# Side-chain substitutions in a minibinder against PtsN

The target was PtsN, a PTS IIA-like nitrogen regulatory protein from Idiomarinaceae, possibly a single domain of it: MNLKDILSPDSTRVAVAENSKKKILELVSQLVAPKLAGVSKADIFASLLQRERLGSTGIGLGIAIPHGRLENAGQPVAALLTLASPVDFDSIDNQPVDIIFALLVPKENPEMHLQTLSAVASQLNQKDCCRALRQAATSAELYEAFTKDYEPNPCN

The starting design was a 66-residue minibinder: SPGESIEFTVTPDDPNVDKEEFEREVEEQLEIIIIRYNLTENQRRFLAQSGFKEEGKSRTYRIVRQ

The predicted pose of the binder on its target:
Amino acid sequence: MNLKDILSPDSTRVAVAENSKKKILELVSQLVAPKLAGVSKADIFASLLQRERLGSTGIGLGIAIPHGRLENAGQPVAALLTLASPVDFDSIDNQPVDIIFALLVPKENPEMHLQTLSAVASQLNQKDCCRALRQAATSAELYEAFTKDYEPNPCN
Amino acid sequence: SPGESIEFTVTPDDPNVDKEEFEREVEEQLEIIIIRYNLTENQRRFLAQSGFKEEGKSRTYRIVRQ
């Protein structure tokens, strides 16, 4: 899985000021809508909310991976945000979130969904990746930090 | 750390929600959690088959790290 195929620099933002789960999901919807011909911002937002109501997508250590399925998406599209202040996301470790990787995928090929989510989670599990994401000062730096290949962490 | 416990809860938003869709979303969340917390294949099978409790419409998974 090539992470550059699902994320565009146009959909990356640093130090986002939105301060609630709902506002963050609305911003994500606005950022990805231009990449999804034939899918409205409202449908994107509804898809993200439907998944989130099932249970939080906050996976711990300041990271959330909101996601949704869309009928007319041709390929996965994503948005990547760092937040100016950590936001309560009901994460499983009860810590607020400062990194959002949102993913919209086609409803077809559910195995591709799982593979995409797994690749994203694996990237965000790299300590050097998360450090670089949090240090990024521009959208271009944030994009490069996420799409870079990282060496496996050494055993401590 | 070994022995550490975390929990997450999933609830269908609509009582009439497609059960297959609900289970697919749960499977996706479990896969992300397995990667996040580096769980073993035995822990994966346990969580998928019986590692949760149901109360009303909610399902709660409990993860104990090895």
């Amino acid at each position: 899985m090539n992470l550059k195929d699902i994320l565009s620099p146009d959909s990356t933002r640093v130090a986002v000021a939105e301060n609630s789960k709902k506002k963050i999901l609305e911003l994500v919807s606005q950022l990805v809508a231009p990449k999804l011909a034939g899918v409205s911002k409202a449908d994107i937002f509804a898809s993200l909310l439907q998944r989130e109501r099932l249970g939080s997508t906050g996976i711990g250590l300041g990271i959330a991976i909101p996601h949704g399925r869309l009928e007319n998406a041709g390929q996965p599209v994503a948005a990547l945000l760092t937040l100016a202040s950590p936001v309560d996301f009901d994460s499983i470790d009860n810590q607020p979130v400062d990194i959002i990787f949102a993913l919209l995928v086609p409803k077809e090929n559910p195995e591709m969904h799982l593979q995409t989510l797994s690749a994203v989670a694996s990237q965000l599990n790299q300590k050097d990746c998360c450090r670089a994401l949090r240090q990024a000062a521009t959208s271009a730096e944030l994009y490069e930090a996420f799409t870079k290949d990282y060496e496996p962490n050494p055993c401590n | 750390s070994p022995g550490e416990s975390i929990e997450f809860t999933v609830t269908p938003d609509d009582p009439n929600v497609d059960k297959e869709e609900f289970e697919r979303e749960v499977e996706e969340q479990l896969e992300i959690i397995i990667i996040r917390y580096n769980l073993t294949e035995n822990q994966r099978r346990f969580l998928a088959q019986s590692g949760f409790k149901e109360e009303g419409k909610s399902r709660t998974y409990r993860i104990v790290r090895q």

The binder's first helix lay across a site that combined the target's nonpolar Leu54, Ile59, Leu114, Leu117 and Ala121 with its positively charged Arg51 and Arg69. The binder's first strand and the following loop reached the target's Ile92, Leu54 and Arg53.

All structures and binding changes here were computed by a structure prediction model, and none was measured. Each mutant was compared with its parent, the best design up to that point.

## 1. Position 10

With tryptophan in place of the binder's Val10, the mutant was predicted to bind more weakly. Valine had only grazed the target's Leu54. The mutant could not be placed on the target with confidence, so its contacts were unknown, but the rigid indole ring may have been too large for the space.

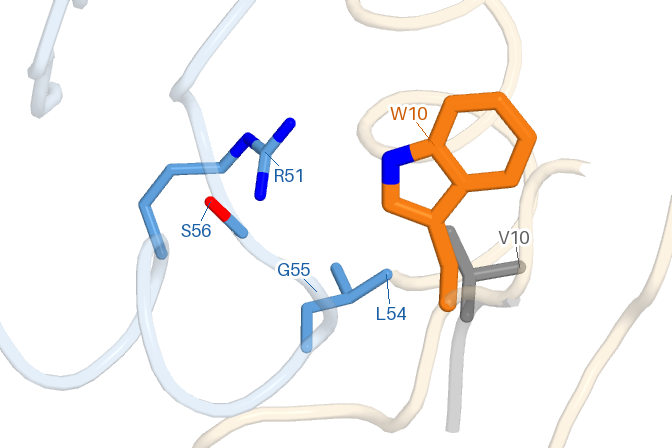
Tryptophan in place of Val10, overlaid on the parent's pose near target Arg51, Leu54, Gly55 and Ser56, with the old side chain gray, the new one orange and the target's residues blue. Each close-up shows one of several predicted models, with close polar atoms joined by dashes; the text follows the consensus of the predictions, so the two can differ.

## 2. Position 28

Arginine in place of the binder's Glu28 gave a poorer predicted binder. The glutamate had formed a salt bridge with the target's Arg69 and rested against its Leu114 and Leu117. No reliable pose emerged, plausibly because the charge reversal turned attraction to Arg69 into repulsion.

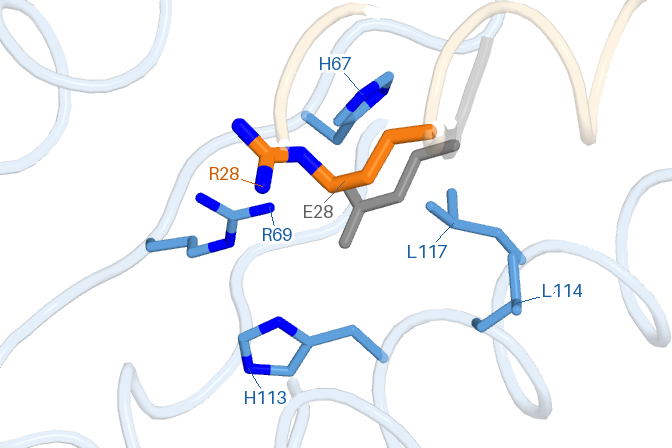
Arginine in place of Glu28, overlaid on the parent's pose near target Arg69, Leu114 and Leu117.

## 3. Positions 28 and 31

The mutant with methionine in place of the binder's Glu28 and aspartate in place of its Glu31 was predicted to bind more weakly. Its pose was uncertain. Methionine could not form a salt bridge with the target's Arg69, and aspartate had less reach toward Leu114, which Glu31 had touched. Either could have mattered.

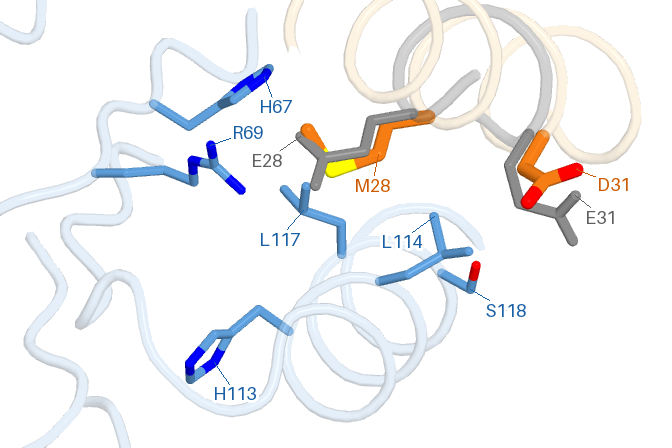
Methionine in place of Glu28 and aspartate in place of Glu31, with target Arg69, Leu114 and Leu117.

## 4. Position 31

Aspartate in place of the binder's Glu31, on its own, also made a poorer predicted binder, again without a dependable pose. This substitution could therefore have accounted for the previous result. Since the charge was unchanged, likely causes were lost contact with the target's Leu114 or aspartate's lower tendency to form a helix.

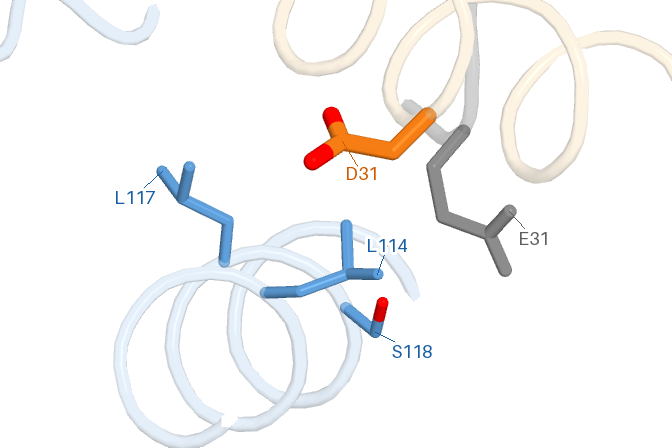
Aspartate in place of Glu31, overlaid on the parent's pose near target Leu114, Leu117 and Ser118.

## 5. Position 22

Tyrosine in place of the binder's Phe22 weakened predicted binding. The phenyl ring had lain against the target's Leu54, and the mutant's position was unresolved. Tyrosine adds only a hydroxyl, but that group can be costly to bury in nonpolar surroundings.

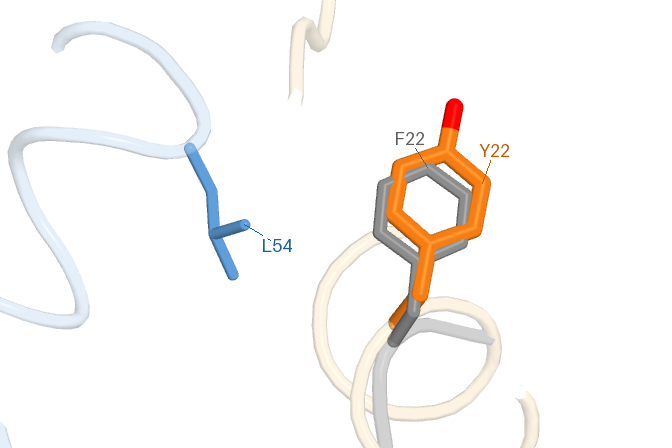
Tyrosine in place of Phe22, with target Leu54.

## 6. Positions 24 and 37

Isoleucine in place of the binder's Arg24, together with aspartate in place of its Tyr37, produced a poorer predicted binder. Arg24 had touched the target's Pro110 and Arg69, despite sharing the latter's charge, and Tyr37 had leaned on Ile92. Any relief from repulsion may have been outweighed by lost packing, although no trustworthy pose was available and the two effects were inseparable.

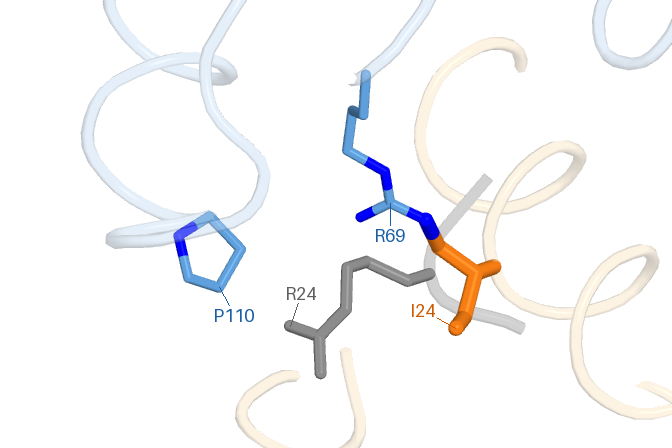
Isoleucine in place of Arg24, with target Arg69 and Pro110.

## 7. Positions 22 and 36

With valine in place of the binder's Phe22 and aspartate in place of its Arg36, the mutant was predicted to bind more weakly. Arg36 had lain against the target's Ile59 and Leu61 and hydrogen-bonded to Asn125 and the backbone of Gly60 and Leu124. The new arrangement was uncertain. Aspartate cannot ordinarily donate such bonds, and valine offered Leu54 less surface, so both were suspect.

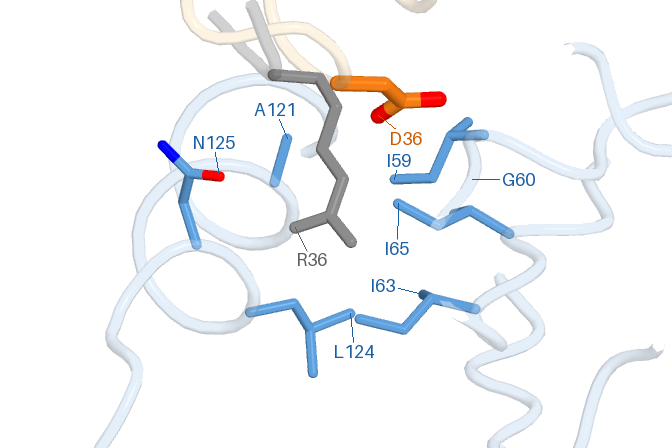
Aspartate in place of Arg36, overlaid on the parent's pose near target Ile59, Gly60, Leu124 and Asn125.

## 8. Positions 10 and 36

A poorer predicted binder resulted from aspartate in place of the binder's Val10 and glutamate in place of its Arg36. The model found no convincing pose. One acid would have sat near the target's nonpolar Leu54 and the other near backbone carbonyls at Gly60 and Leu124. Both settings seemed unsuitable, but neither substitution was tested alone.

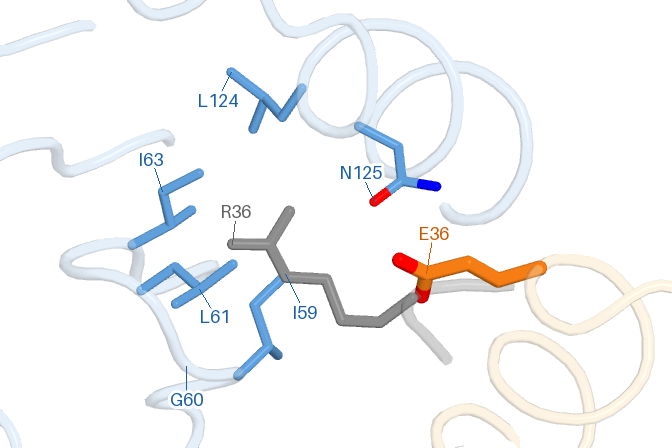
Glutamate in place of Arg36, overlaid on the parent's pose near target Ile59, Gly60, Leu124 and Asn125.

## 9. Position 22

The mutant carrying isoleucine in place of the binder's Phe22 was predicted to bind more weakly, and its placement was unreliable. Nonpolar character alone was apparently insufficient. Taken with the tyrosine result, this suggested that a flat ring without a polar group suited the target's Leu54, or the binder's own core. The starting design remained the parent.

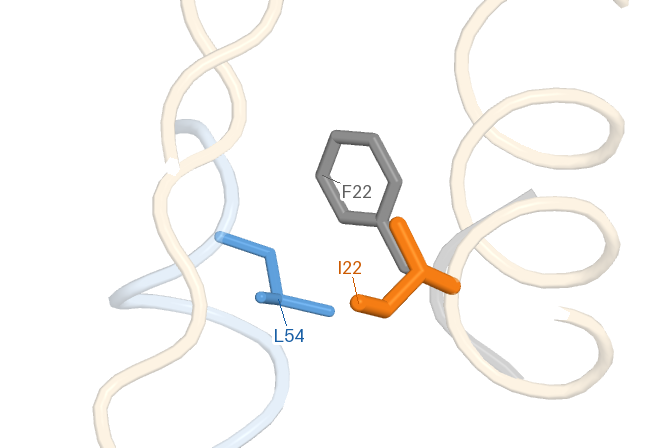
Isoleucine in place of Phe22, with target Leu54.

## 10. Position 36

With glutamine in place of the binder's Arg36, the mutant was predicted to bind more tightly. Glutamine kept the packing on the target's Ile59 and the hydrogen bond to the Gly60 backbone, while giving up Leu61, Leu124 and Asn125. Meanwhile, the binder's Ile33 came against Ile59, and its Tyr37 hydrogen-bonded to that residue's backbone.

The smaller side chain may have let the helix settle against this target loop while still donating a hydrogen bond, which the acids tried here could not do. This mutant became the parent.

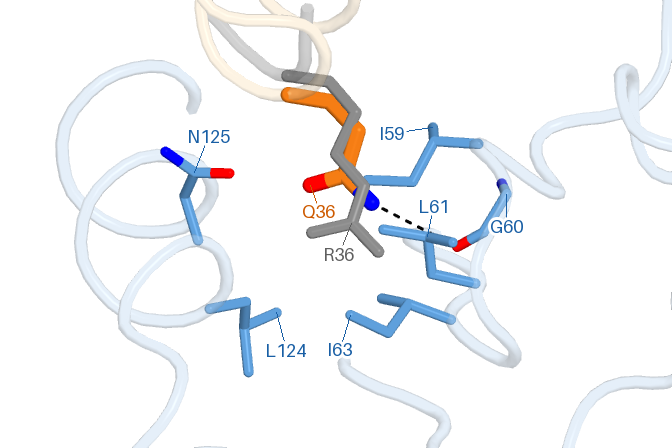
Glutamine in place of Arg36, with target Ile59, Gly60, Leu61, Leu124 and Asn125.

## 11. Position 11

Methionine in place of the binder's Thr11 gave a poorer predicted binder. The backbone hydrogen bond to the target's Leu54 survived, but the binder's Phe22 lost contact with that leucine. Threonine may have helped shape the loop and position its neighbors.

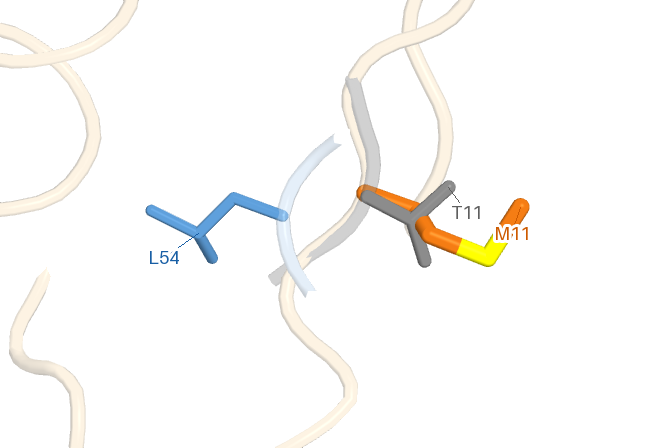
Methionine in place of Thr11, with target Leu54.

## 12. Position 61

With phenylalanine in place of the binder's Tyr61, the mutant was predicted to bind far more weakly. This third-strand residue had made no consistent contact with the target, and the mutant had no credible pose, so contacts did not explain the result. The hydroxyl may have supported the binder's own fold.

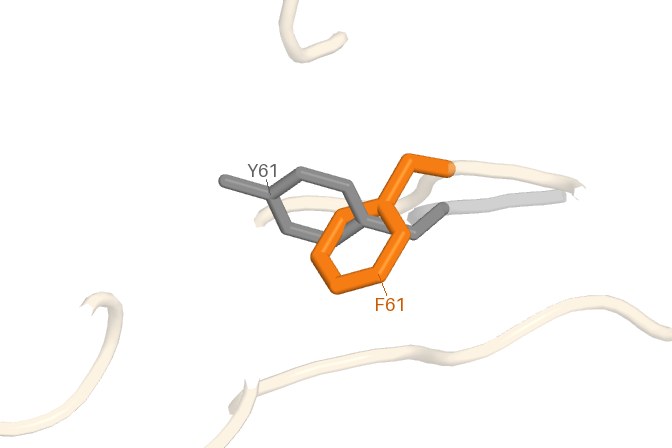
Phenylalanine in place of Tyr61, overlaid on the parent's pose, with no target residue close enough to draw.

## 13. Position 10

Leucine in place of the binder's Val10 yielded a better predicted binder. Where valine had only brushed the target's Leu54, leucine packed against both Leu54 and Gly55. The binder's Val17 also gained contact with the target's Gln50, while its Asp13 lost its packing and salt bridge with Arg53.

Leucine probably filled a small gap without tryptophan's bulk or aspartate's charge. It was carried forward with Gln36 in the new parent.

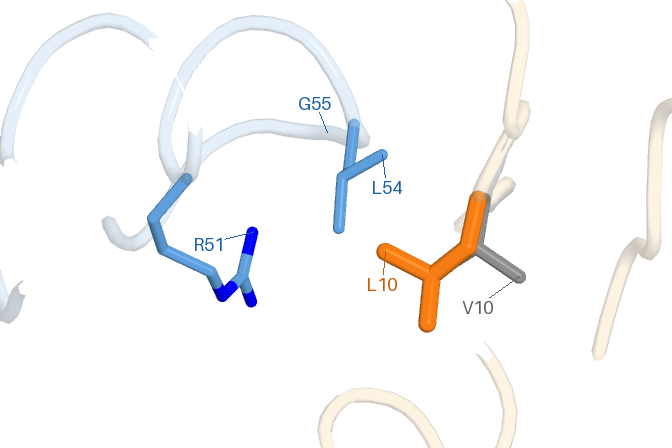
Leucine in place of Val10, with target Arg51, Leu54 and Gly55.

## 14. Positions 11 and 35

Valine in place of the binder's Thr11, combined with glutamine in place of its Ile35, made a much poorer predicted binder. The contacts offered little explanation. Val11 kept the backbone bond to the target's Leu54. Gln35 kept the packing on Ser118, Ala121 and Ser122 and the backbone bond to Asn125, and even added a hydrogen bond to Ser118. Burying a polar amide or losing threonine's hydroxyl might each have carried a cost.

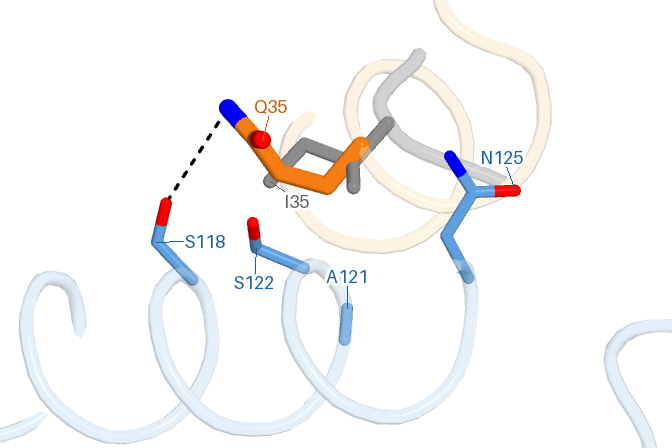
Glutamine in place of Ile35, with target Ser118, Ala121, Ser122 and Asn125.

## 15. Positions 29 and 35

The mutant with asparagine in place of the binder's Gln29 and threonine in place of its Ile35 was predicted to bind far more weakly. It could not be positioned reliably. Asparagine may have been too short for Gln29's hydrogen bond to the target's Arg51, and threonine offered less nonpolar surface to Ala121. Their separate contributions were unknown.

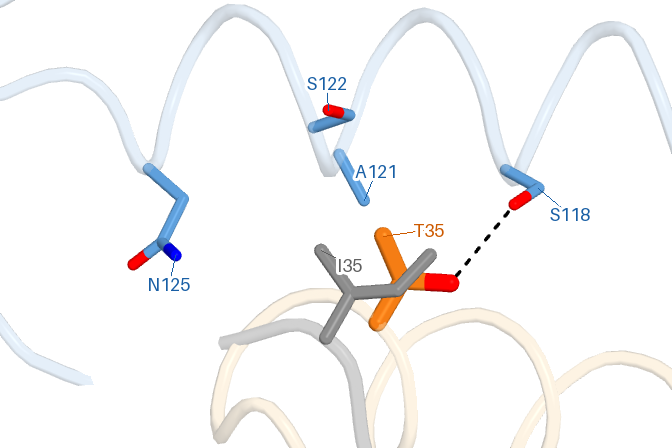
Threonine in place of Ile35, with target Ser118, Ala121, Ser122 and Asn125.

## 16. Positions 6 and 9

Predicted binding fell sharply with arginine in place of the binder's Ile6 and isoleucine in place of its Thr9. Ile6 had rested on the target's Ile92, whereas Thr9 had scarcely met Leu54 and Gly55. With the pose in doubt, the cause was unclear, though a charge at a nonpolar position could have disturbed either the interface or the binder's strand.

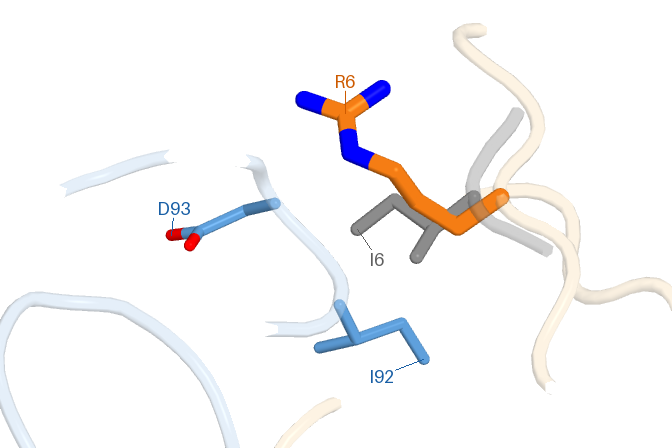
Arginine in place of Ile6, with target Ile92 and Asp93.

## 17. Positions 25 and 43

With aspartate in place of the binder's Glu25 and glutamate in place of its Gln43, the mutant was predicted to bind more tightly. Asp25 kept the packing on the target's Arg51 and Leu54 and the salt bridge to Arg69, but lost the salt bridge to Arg51 and a hydrogen bond to His67. Position 43, in the second helix, had no lasting target contact before or after.

The binder's Pro12 gained contact with Leu54, while its Ile6 and Phe8 left the target's Ile92 and its Val17 left Gln50. The binder may have shifted into a better fit, but the contacts did not clearly explain the gain, and neither substitution could be credited alone. Both passed into the new parent.

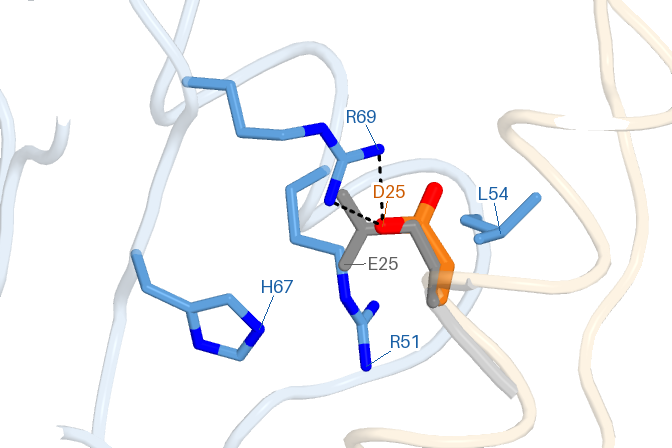
Aspartate in place of Glu25, with target Arg51, Leu54, His67 and Arg69.

## 18. Position 20

Alanine in place of the binder's Glu20 left predicted binding essentially unchanged. Neither residue made sustained contact with the target, suggesting that this charge in the first helix mattered little. The parent was retained.

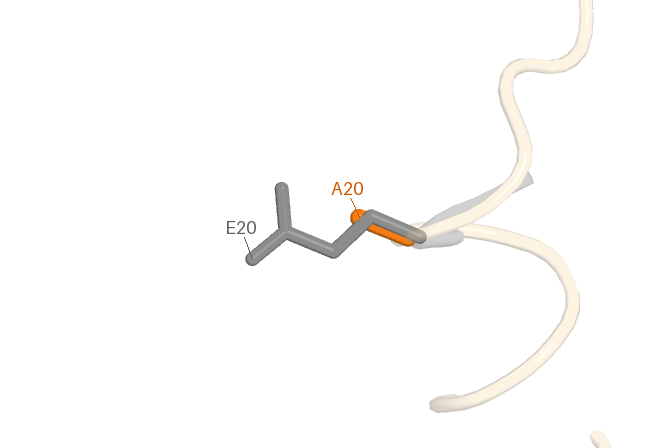
Alanine in place of Glu20, with no target residue close enough to draw.

## 19. Position 1

With glycine in place of the binder's Ser1, the mutant was predicted to bind about as tightly as the parent. The chain's first residue had no regular contact with the target in either form, and the substitution was not kept.

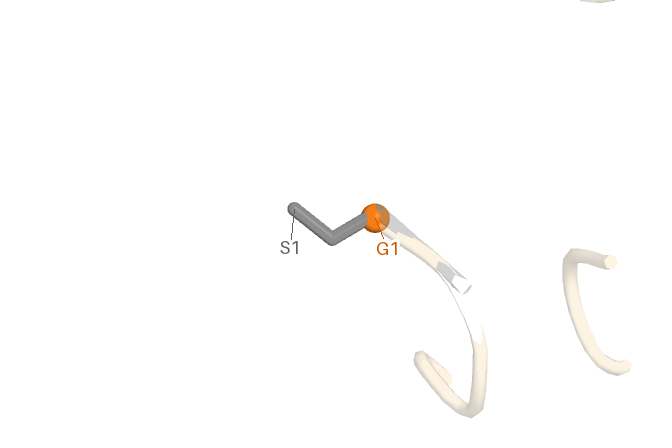
Glycine in place of Ser1, with no target residue close enough to draw.

## The final design and what the target favored

The best design was mutant 17, carrying Leu10, Asp25, Gln36 and Glu43. It had a confidently modelled interface and was predicted to bind far more tightly than the starting design.

Its sequence was: SPGESIEFTLTPDDPNVDKEEFERDVEEQLEIIIIQYNLTENERRFLAQSGFKEEGKSRTYRIVRQ

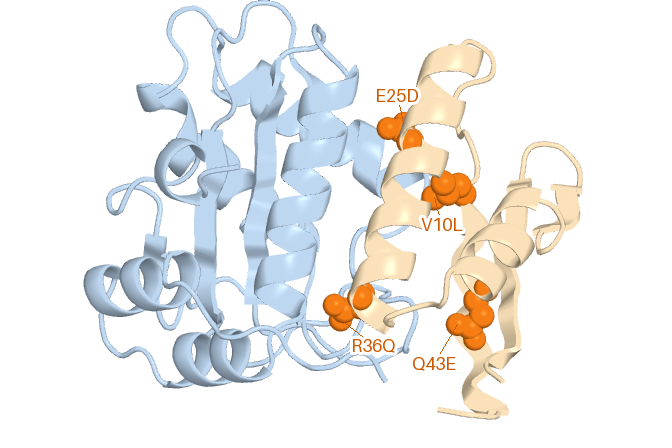
The final complex, with the target pale blue, the binder pale orange and the side chains that differ from the start as orange spheres.

Around the target's Leu54, the predictions favored closely fitted nonpolar side chains: leucine at binder position 10 and phenylalanine at 22, with Thr11 supplying a backbone hydrogen bond. Beside the target's Arg69 they favored acids at binder positions 25 and 28, while the binder's Gln29 hydrogen-bonded to Arg51.

Farther along the binder's helix, Glu31 met the target's Leu114, Ile32 met Ile59 and Leu117, and Ile35 covered Ala121 and the neighboring serines. Position 36 did best with a neutral amide facing the target's Gly60 backbone, and the binder's Ile33 and Tyr37 packed on Ile92.

The predictions argued against tryptophan at binder position 10, methionine at 11, tyrosine or isoleucine at 22, a positive charge at 28 and aspartate at 31. Acids at 36 and polar residues at 35 were disfavored less certainly, having appeared only in double mutants. Away from the interface, the predictions favored keeping the hydroxyl of the binder's Tyr61.